A helical surface on which small nonpolar side chains lie among charged and polar ones poses an awkward chemical problem. A binder has to bury enough surface to hold on, without leaving polar groups cut off from water and short of partners. The target here was L-dopachrome isomerase from Hydroidolina, possibly a single domain of it, and the binder was a nanobody.

Target sequence: MPHLKIRTTQPASDFDQEFFDQITDAIAAVNNKPKSYFLIDLKGDQKMSFGGTMGKVAHVTFSSIGKINAEMNAKCATAIFKSLNAKGVPSDRIYIEFRDLSRENTAWNNKLFSQ

Starting nanobody: QVQLVESGGGLVQAGDSLRLSCAASGRTFLVYSMGWFRQALGKEREFVAVIRWLDDKTYYTDSVKGRFTISRDNAKNTVYLQMNSLKPEDTAVYYCARERKPTTSDSGWEKRFHYWGQGTQVTVSS

Co-folded model of the target and the binder:
């Protein structure tokens, strides 16, 4: 269960299926999760402030059942930073949060992953 | 599809420098390792240099180490090959290449590139 959530000031129209496919490919190459399980959502055109300055900001959350640790997170973060840098968001205006979910606290297709 | 367009080739004298550029189309560049290969007349295409997408780590064939530098500018979707101290043996058609899918491997570069540019001629006279 890989879930990538992006909230950014940048125009939503700058993010299309190609962007989602690229970032899926990159993260899957790092953590070896099946691409068919990736859920990616994006909210563009958001009002956000970082360090007292508006504009060119992003907040990212990556949640996964396992494969959340310092080594994997550093590699996934590199892919995420590069992808957002290409959209005009500097790395020092991006926060990325990594969340390790448990199988008993995650559901899909009418079942818990623990079932 | 991926489109790669090389430029910057030409005729130079031994000892000169030359910079090749490779413009990649679309937004497919960012998470792919990129490389340069070359093919001299009557010879097989050979690996020259690669820059890894994950950490920008670079690898070179032995004959160009210390003379050639690969770099990339993700904002311009462009890869460069700076060629210093050129020798007649460097005469070849130079091809920009992109790997088929992202990988984290440090080796096997010669077999991992699937997308190729049209090539740019570099001729080094003595």
């Amino acid at each position: 269960m890989p879930h990538l959530k992006i909230r950014t000031t940048q125009p939503a129209s700058d993010f299309d299926q190609e962007f989602f496919d690229q970032i899926t490919d990159a993260i899957a190459a790092v953590n070896n999760k099946p691409k068919s399980y990736f859920l990616i959502d994006l909210k563009g055109d958001q009002k956000m402030s970082f360090g007292g300055t508006m504009g060119k900001v992003a907040h990212v959350t990556f949640s996964s059942i396992g494969k959340i640790n310092a080594e994997m997170n550093a590699k996934c973060a590199t892919a995420i930073f590069k992808s957002l840098n290409a959209k005009g968001v500097p790395s020092d205006r991006i926060y990325i949060e990594f969340r390790d979910l448990s199988r008993e606290n995650t559901a899909w297709n009418n079942k818990l992953f623990s079932q | 599809q991926v489109q790669l367009v090389e430029s910057g080739g030409g005729l130079v004298q031994a000892g000169d420098s030359l910079r090749l550029s490779c413009a990649a189309s679309g937004r497919t560049f960012l998470v792919y390792s990129m490389g340069w290969f070359r093919q001299a007349l009557g010879k097989e295409r050979e690996f020259v240099a690669v820059i890894r997408w994950l950490d920008d780590k670079t690898y070179y064939t032995d004959s160009v180490k210390g003379r050639f530098t690969i770099s990339r500018d993700n904002a311009k979707n462009t890869v460069y090959l700076q060629m210093n101290s050129l020798k007649p043996e460097d005469t070849a058609v130079y091809y920009c290449a992109r790997e088929r899918k992202p990988t984290t491997s440090d080796s096997g570069w010669e077999k991992r590139f699937h997308y190729w540019g049209q090539g740019t001629q570099v001729t080094v006279s003595s």

All structures and binding outcomes were computed, and none was checked by experiment. Residues were numbered sequentially along each chain, without an antibody numbering scheme. Each step changed the best design so far and was compared with it. At first this was the starting nanobody, which could not be placed on the target with confidence.

In the first step, V31Y/P102Y in the binder was expected to lower affinity for the target. It put large aromatic side chains in place of a compact valine in CDR1 and a proline in CDR3. Neither parent nor variant had a reliable placement, so no contact could account for the difference. Both changes were dropped.

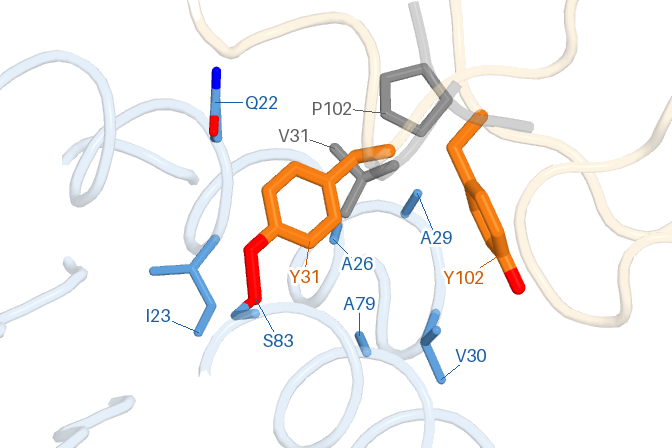
V31Y/P102Y near target Q22, I23, A26, A29, V30, A79 and S83, with old side chains in gray, new ones in orange and target residues in blue. Throughout, dashed lines are the polar contacts of just the one model drawn; the text goes by what most predictions agree on, which may be fewer bonds.

Predicted binding went down with G26T/L30G/L54T/T104L. The step reached all three loops, removing leucines from CDR1 and CDR2, adding one to CDR3 and replacing a flexible CDR1 glycine with threonine. The binding geometry remained uncertain, and the changes could not be judged separately. None was kept.

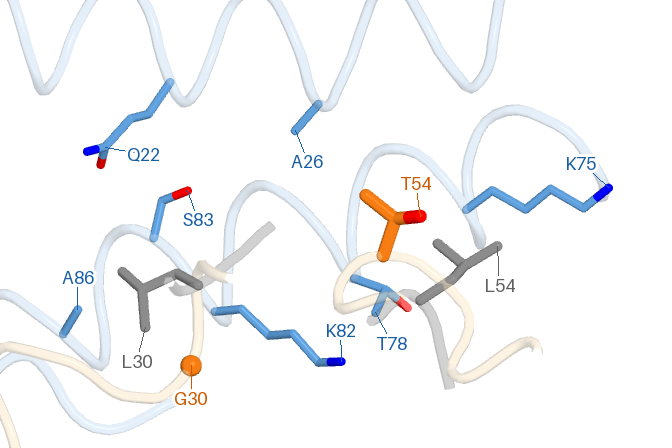
L54T and L30G with target Q22, A26, K75, T78, K82, S83 and A86.

With P102G, the modelled binder appeared to bind the target less tightly. Proline restricts the backbone and offers a small nonpolar ring, whereas glycine does neither. A looser CDR3 was a possible cause, though there were no trustworthy contacts to support the idea. The proline stayed.

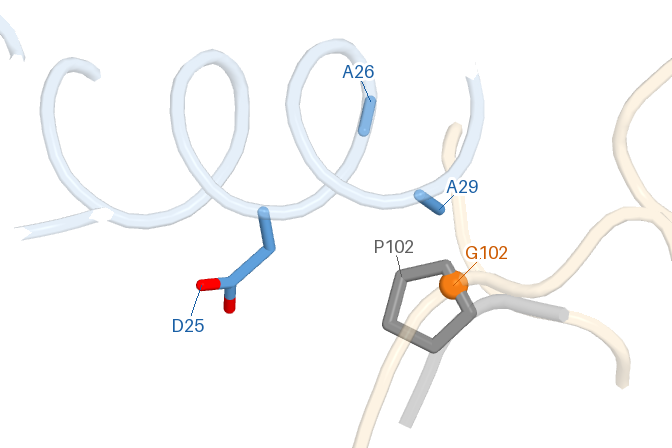
P102G with target D25, A26 and A29.

L54F/K111N was expected to lower affinity. It exchanged the CDR2 leucine for an aromatic ring and removed a positive charge from CDR3. The nanobody still had no settled position on the target, which left the result unexplained, and the pair was discarded.

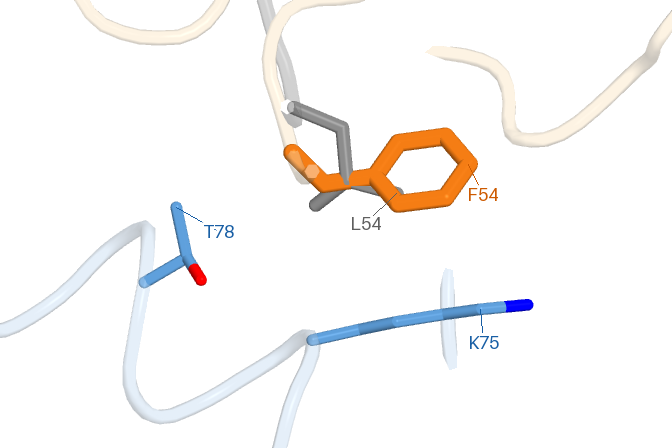
L54F with target K75 and T78.

Computed binding went down with L54P. Proline at this CDR2 position shortened the side chain and removed a backbone hydrogen-bond donor. Either might have mattered, but the modelled complex was too uncertain to say. The binder kept L54.

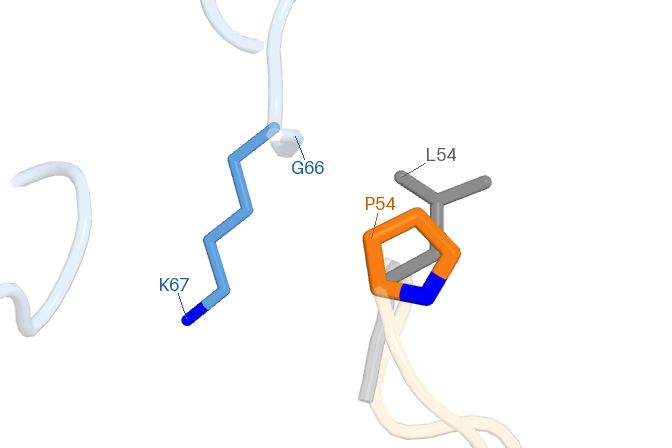
L54P with target G66 and K67, the old binder laid onto the new pose.

With R27I/V31W/W53S/L54V, the binder appeared to bind less tightly in the prediction. CDR1 lost a charge and gained a tryptophan, while CDR2 lost its tryptophan and had its leucine trimmed. No dependable interface emerged to explain the result, and the starting nanobody remained the best design so far.

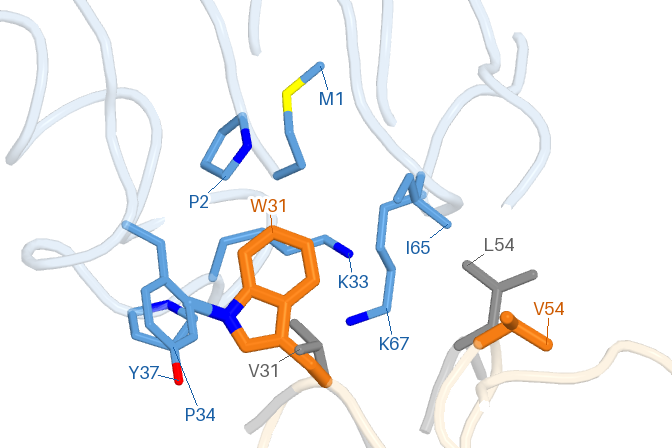
V31W and L54V with target M1, P2, K33, P34, Y37, I65 and K67, the old binder laid onto the new pose.

K101S/T104I in CDR3 was expected to raise affinity, and the binder now took up a definable position on the target. Its S101 had no consistent partner, and its I104 only grazed target A29 and K75. Much of the contact came from unchanged residues. Binder V31 lay against target Q22 and A26, and P102 against target D25 and A26. In CDR2, W53 covered target A26 and A79 and made a backbone hydrogen bond to K82, while L54 rested on target K75 and T78.

Removing a charge and adding a nonpolar side chain may have helped CDR3 settle on this surface. The sparse contacts of the new residues did not establish that, and neither change was tested alone. Both were carried forward.

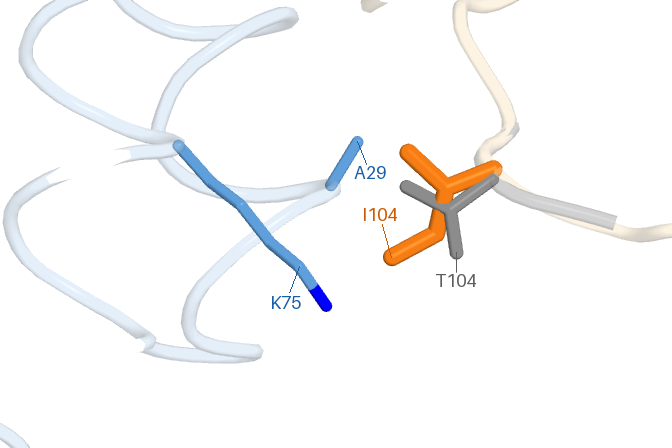
T104I with target A29 and K75.

Predicted binding went down sharply with V31D. The CDR1 valine had packed against target Q22 and A26, and with aspartate the binder could no longer be placed reliably. The two side chains are similar in size, so charge and polarity were the likely trouble. A carboxylate is costly to strip of water, and an alanine methyl group offers nothing in return. V31 was retained.

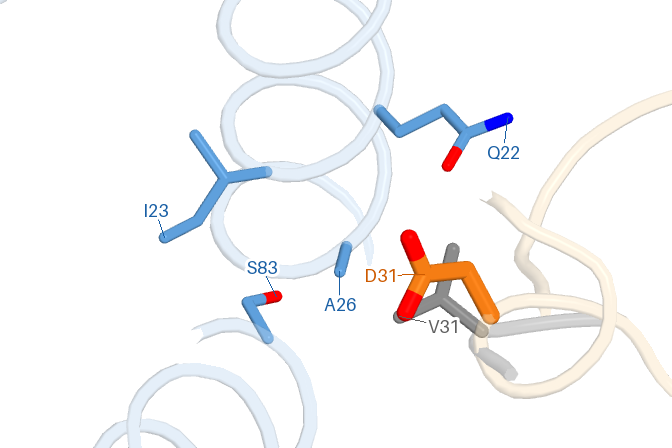
V31D with target Q22, I23, A26 and S83, the variant laid onto the earlier design's pose.

With R27K/W53M/L54W/P102K, the modelled binder appeared to bind far less tightly. Each replaced residue had been touching the target. Binder R27 had formed a salt bridge with target E18, W53 and L54 had covered the patch around target A26, K75, T78 and A79, and P102 had sat on target D25 and A26. The variant lost its defined placement. Moving bulk within CDR2 or putting a long lysine at 102 could each have spoiled the fit, but no single change could be blamed. All were dropped.

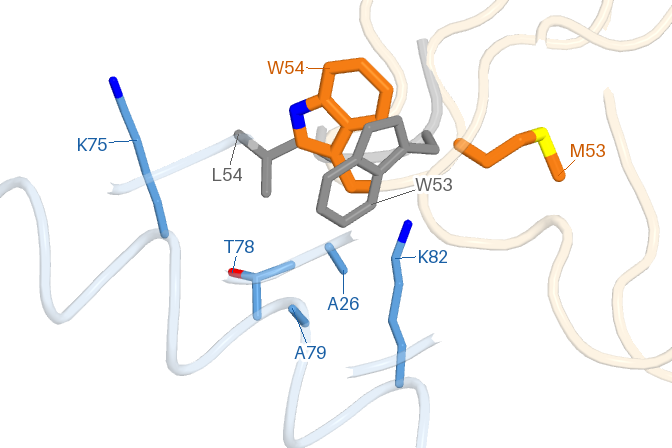
L54W and W53M with target A26, K75, T78, A79 and K82, the variant laid onto the earlier design's pose.

L30N in CDR1 was expected to raise affinity. The leucine had leaned on target A86, whereas the asparagine packed against target K82 and hydrogen-bonded to its backbone. Other contacts shifted too. Binder Y32 gained a hydrogen bond to target Q22, binder I104 came to rest on target V30, and binder V31 lost its packing on Q22.

This change was made alone, so the predicted gain belonged to it. A short amide able to reach the target's main chain probably fixed the loop more precisely than a nonpolar contact had, although the shifts elsewhere may have contributed. N30 was carried forward.

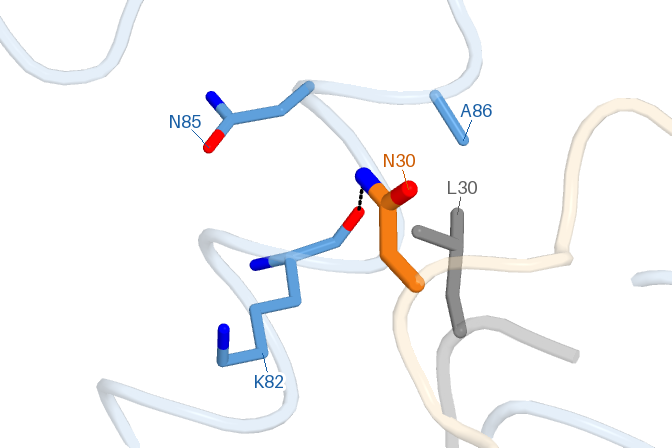
L30N with target K82, N85 and A86.

Computed binding went down with N30I/Y32L, both in CDR1. Isoleucine still packed on target K82 and also reached A86, but its side chain could not make the hydrogen bond to the K82 backbone. Leucine at 32 had no lasting contact, where tyrosine had both packed on target Q22 and hydrogen-bonded to it. The added nonpolar contact apparently did not repay these losses, whose separate costs were unknown. The binder kept N30 and Y32.

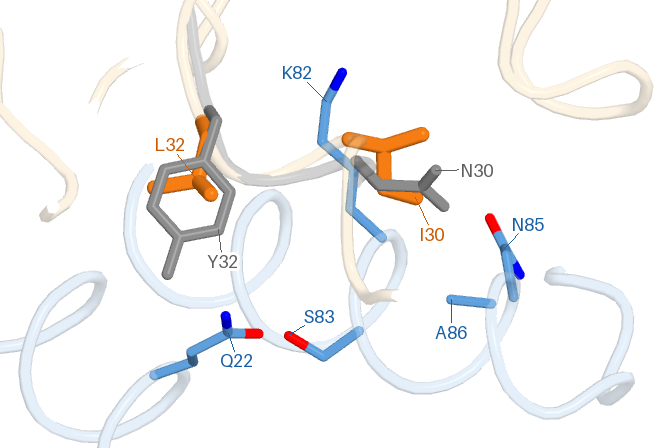
N30I/Y32L with target Q22, K82, S83, N85 and A86.

With R27T/Y32F/S101K/T103G, the binder appeared to bind more tightly in the prediction. In CDR1, R27 had by then only brushed target A86 and K87, and threonine made no regular contact. F32 kept the packing on target Q22 without tyrosine's hydrogen bond. In CDR3, the restored K101 packed on target D25, where serine had found no partner, although it also came near the like charge of target K35. G103 lightly touched target A29, which threonine had not steadily done.

Nearby, binder T28 traded a hydrogen bond to target Q22 for packing on A86. Binder V31 gained contact with target K82, and binder P102 with target Q22. Closer seating of both loops may have outweighed the lost hydrogen bonds, but the credit could not be divided among the changes. All four were carried forward. The return of lysine also showed that serine at 101 was not needed for a defined interface.

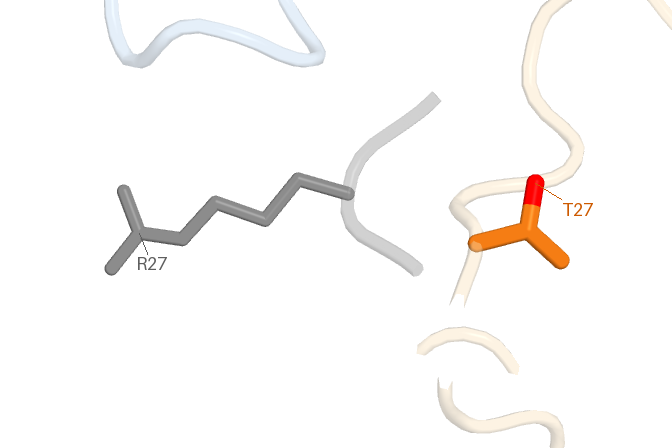
R27T, with the old binder laid onto the new pose and no target residue close enough to be drawn.

P102H was expected to lower affinity greatly. The CDR3 proline had been nestled against target Q22, D25 and A26, and with histidine no credible complex was found. The larger, polar ring probably fitted poorly against the helix, and the loop also lost proline's backbone restraint. The change was discarded.

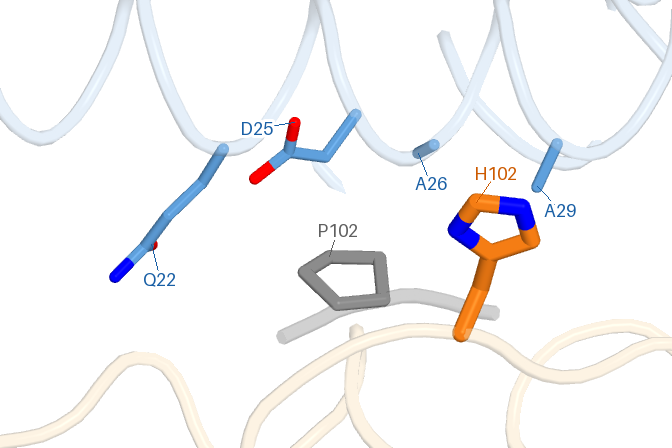
P102H with target Q22, D25, A26 and A29, the variant laid onto the earlier design's pose.

Predicted binding went down steeply with P102Y. Tyrosine offered more surface, yet the proline's contacts with target Q22, D25 and A26 gave way to an uncertain placement. Bulk alone could not explain every result here, since glycine had also fared worse in the starting nanobody, albeit without a reliable structure. The simplest inference was that the position needed proline's combination of compact packing and rigidity. P102 stayed.

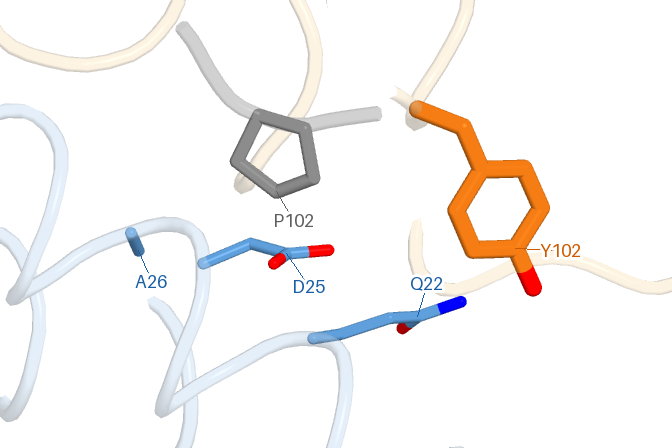
P102Y with target Q22, D25 and A26, the variant laid onto the earlier design's pose.

With N30Y/V31Q/F32S/I104L, the modelled binder appeared to bind much less tightly. The step replaced the asparagine bonded to the backbone of target K82, the valine packed on target A26 and K82, and the ring lying on target Q22. It also reshaped the CDR3 side chain resting on target A29 and V30. The variant had no convincing position on the target, and the loss could not be traced to any one change. None was kept.

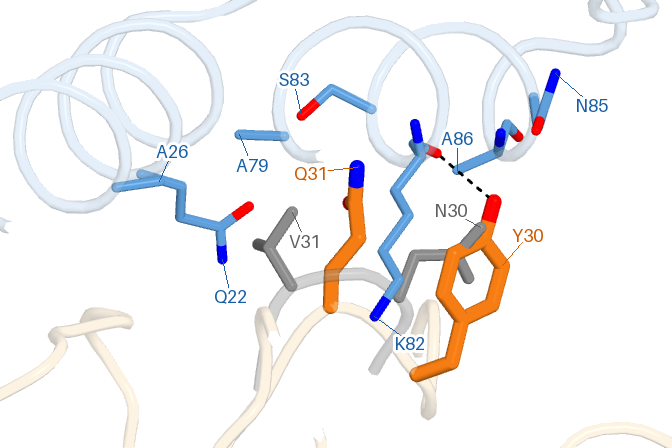
N30Y and V31Q with target Q22, A26, A79, K82, S83, N85 and A86.

The best design overall was the one made in the twelfth step. It differed from the start by R27T/L30N/Y32F/T103G/T104I and was predicted to bind far better, with an interface modelled at moderate confidence.

Final nanobody: QVQLVESGGGLVQAGDSLRLSCAASGTTFNVFSMGWFRQALGKEREFVAVIRWLDDKTYYTDSVKGRFTISRDNAKNTVYLQMNSLKPEDTAVYYCARERKPGISDSGWEKRFHYWGQGTQVTVSS

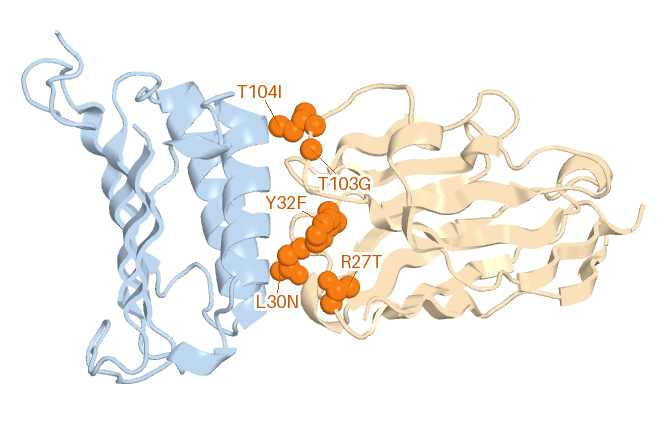
The whole final complex, with the target in pale blue, the binder in pale orange and the side chains that differ from the start as orange spheres.

The predictions favored a binder that covered the small nonpolar side chains of this helical face with closely fitting groups. The clearest preferences, each backed by a single change, were for proline at binder position 102 against target Q22, D25 and A26, valine over aspartate at 31 against target A26 and K82, and asparagine over leucine at 30, hydrogen-bonded to the backbone of target K82.

The remaining support came from contacts and grouped changes, and was less certain. It pointed to an aromatic ring at binder position 32 on target Q22, tryptophan at 53 over target A26 and A79, leucine at 54 on target T78, and isoleucine at 104 on target A29 and V30. Binder T28 on target A86 and K101 on target D25 completed the interface, the lysine tolerated despite nearby target K35. The predictions argued for avoiding a negative charge at binder position 31, any of the tested replacements for P102, and combinations that gave up the hydrogen bond at 30 together with the ring at 32.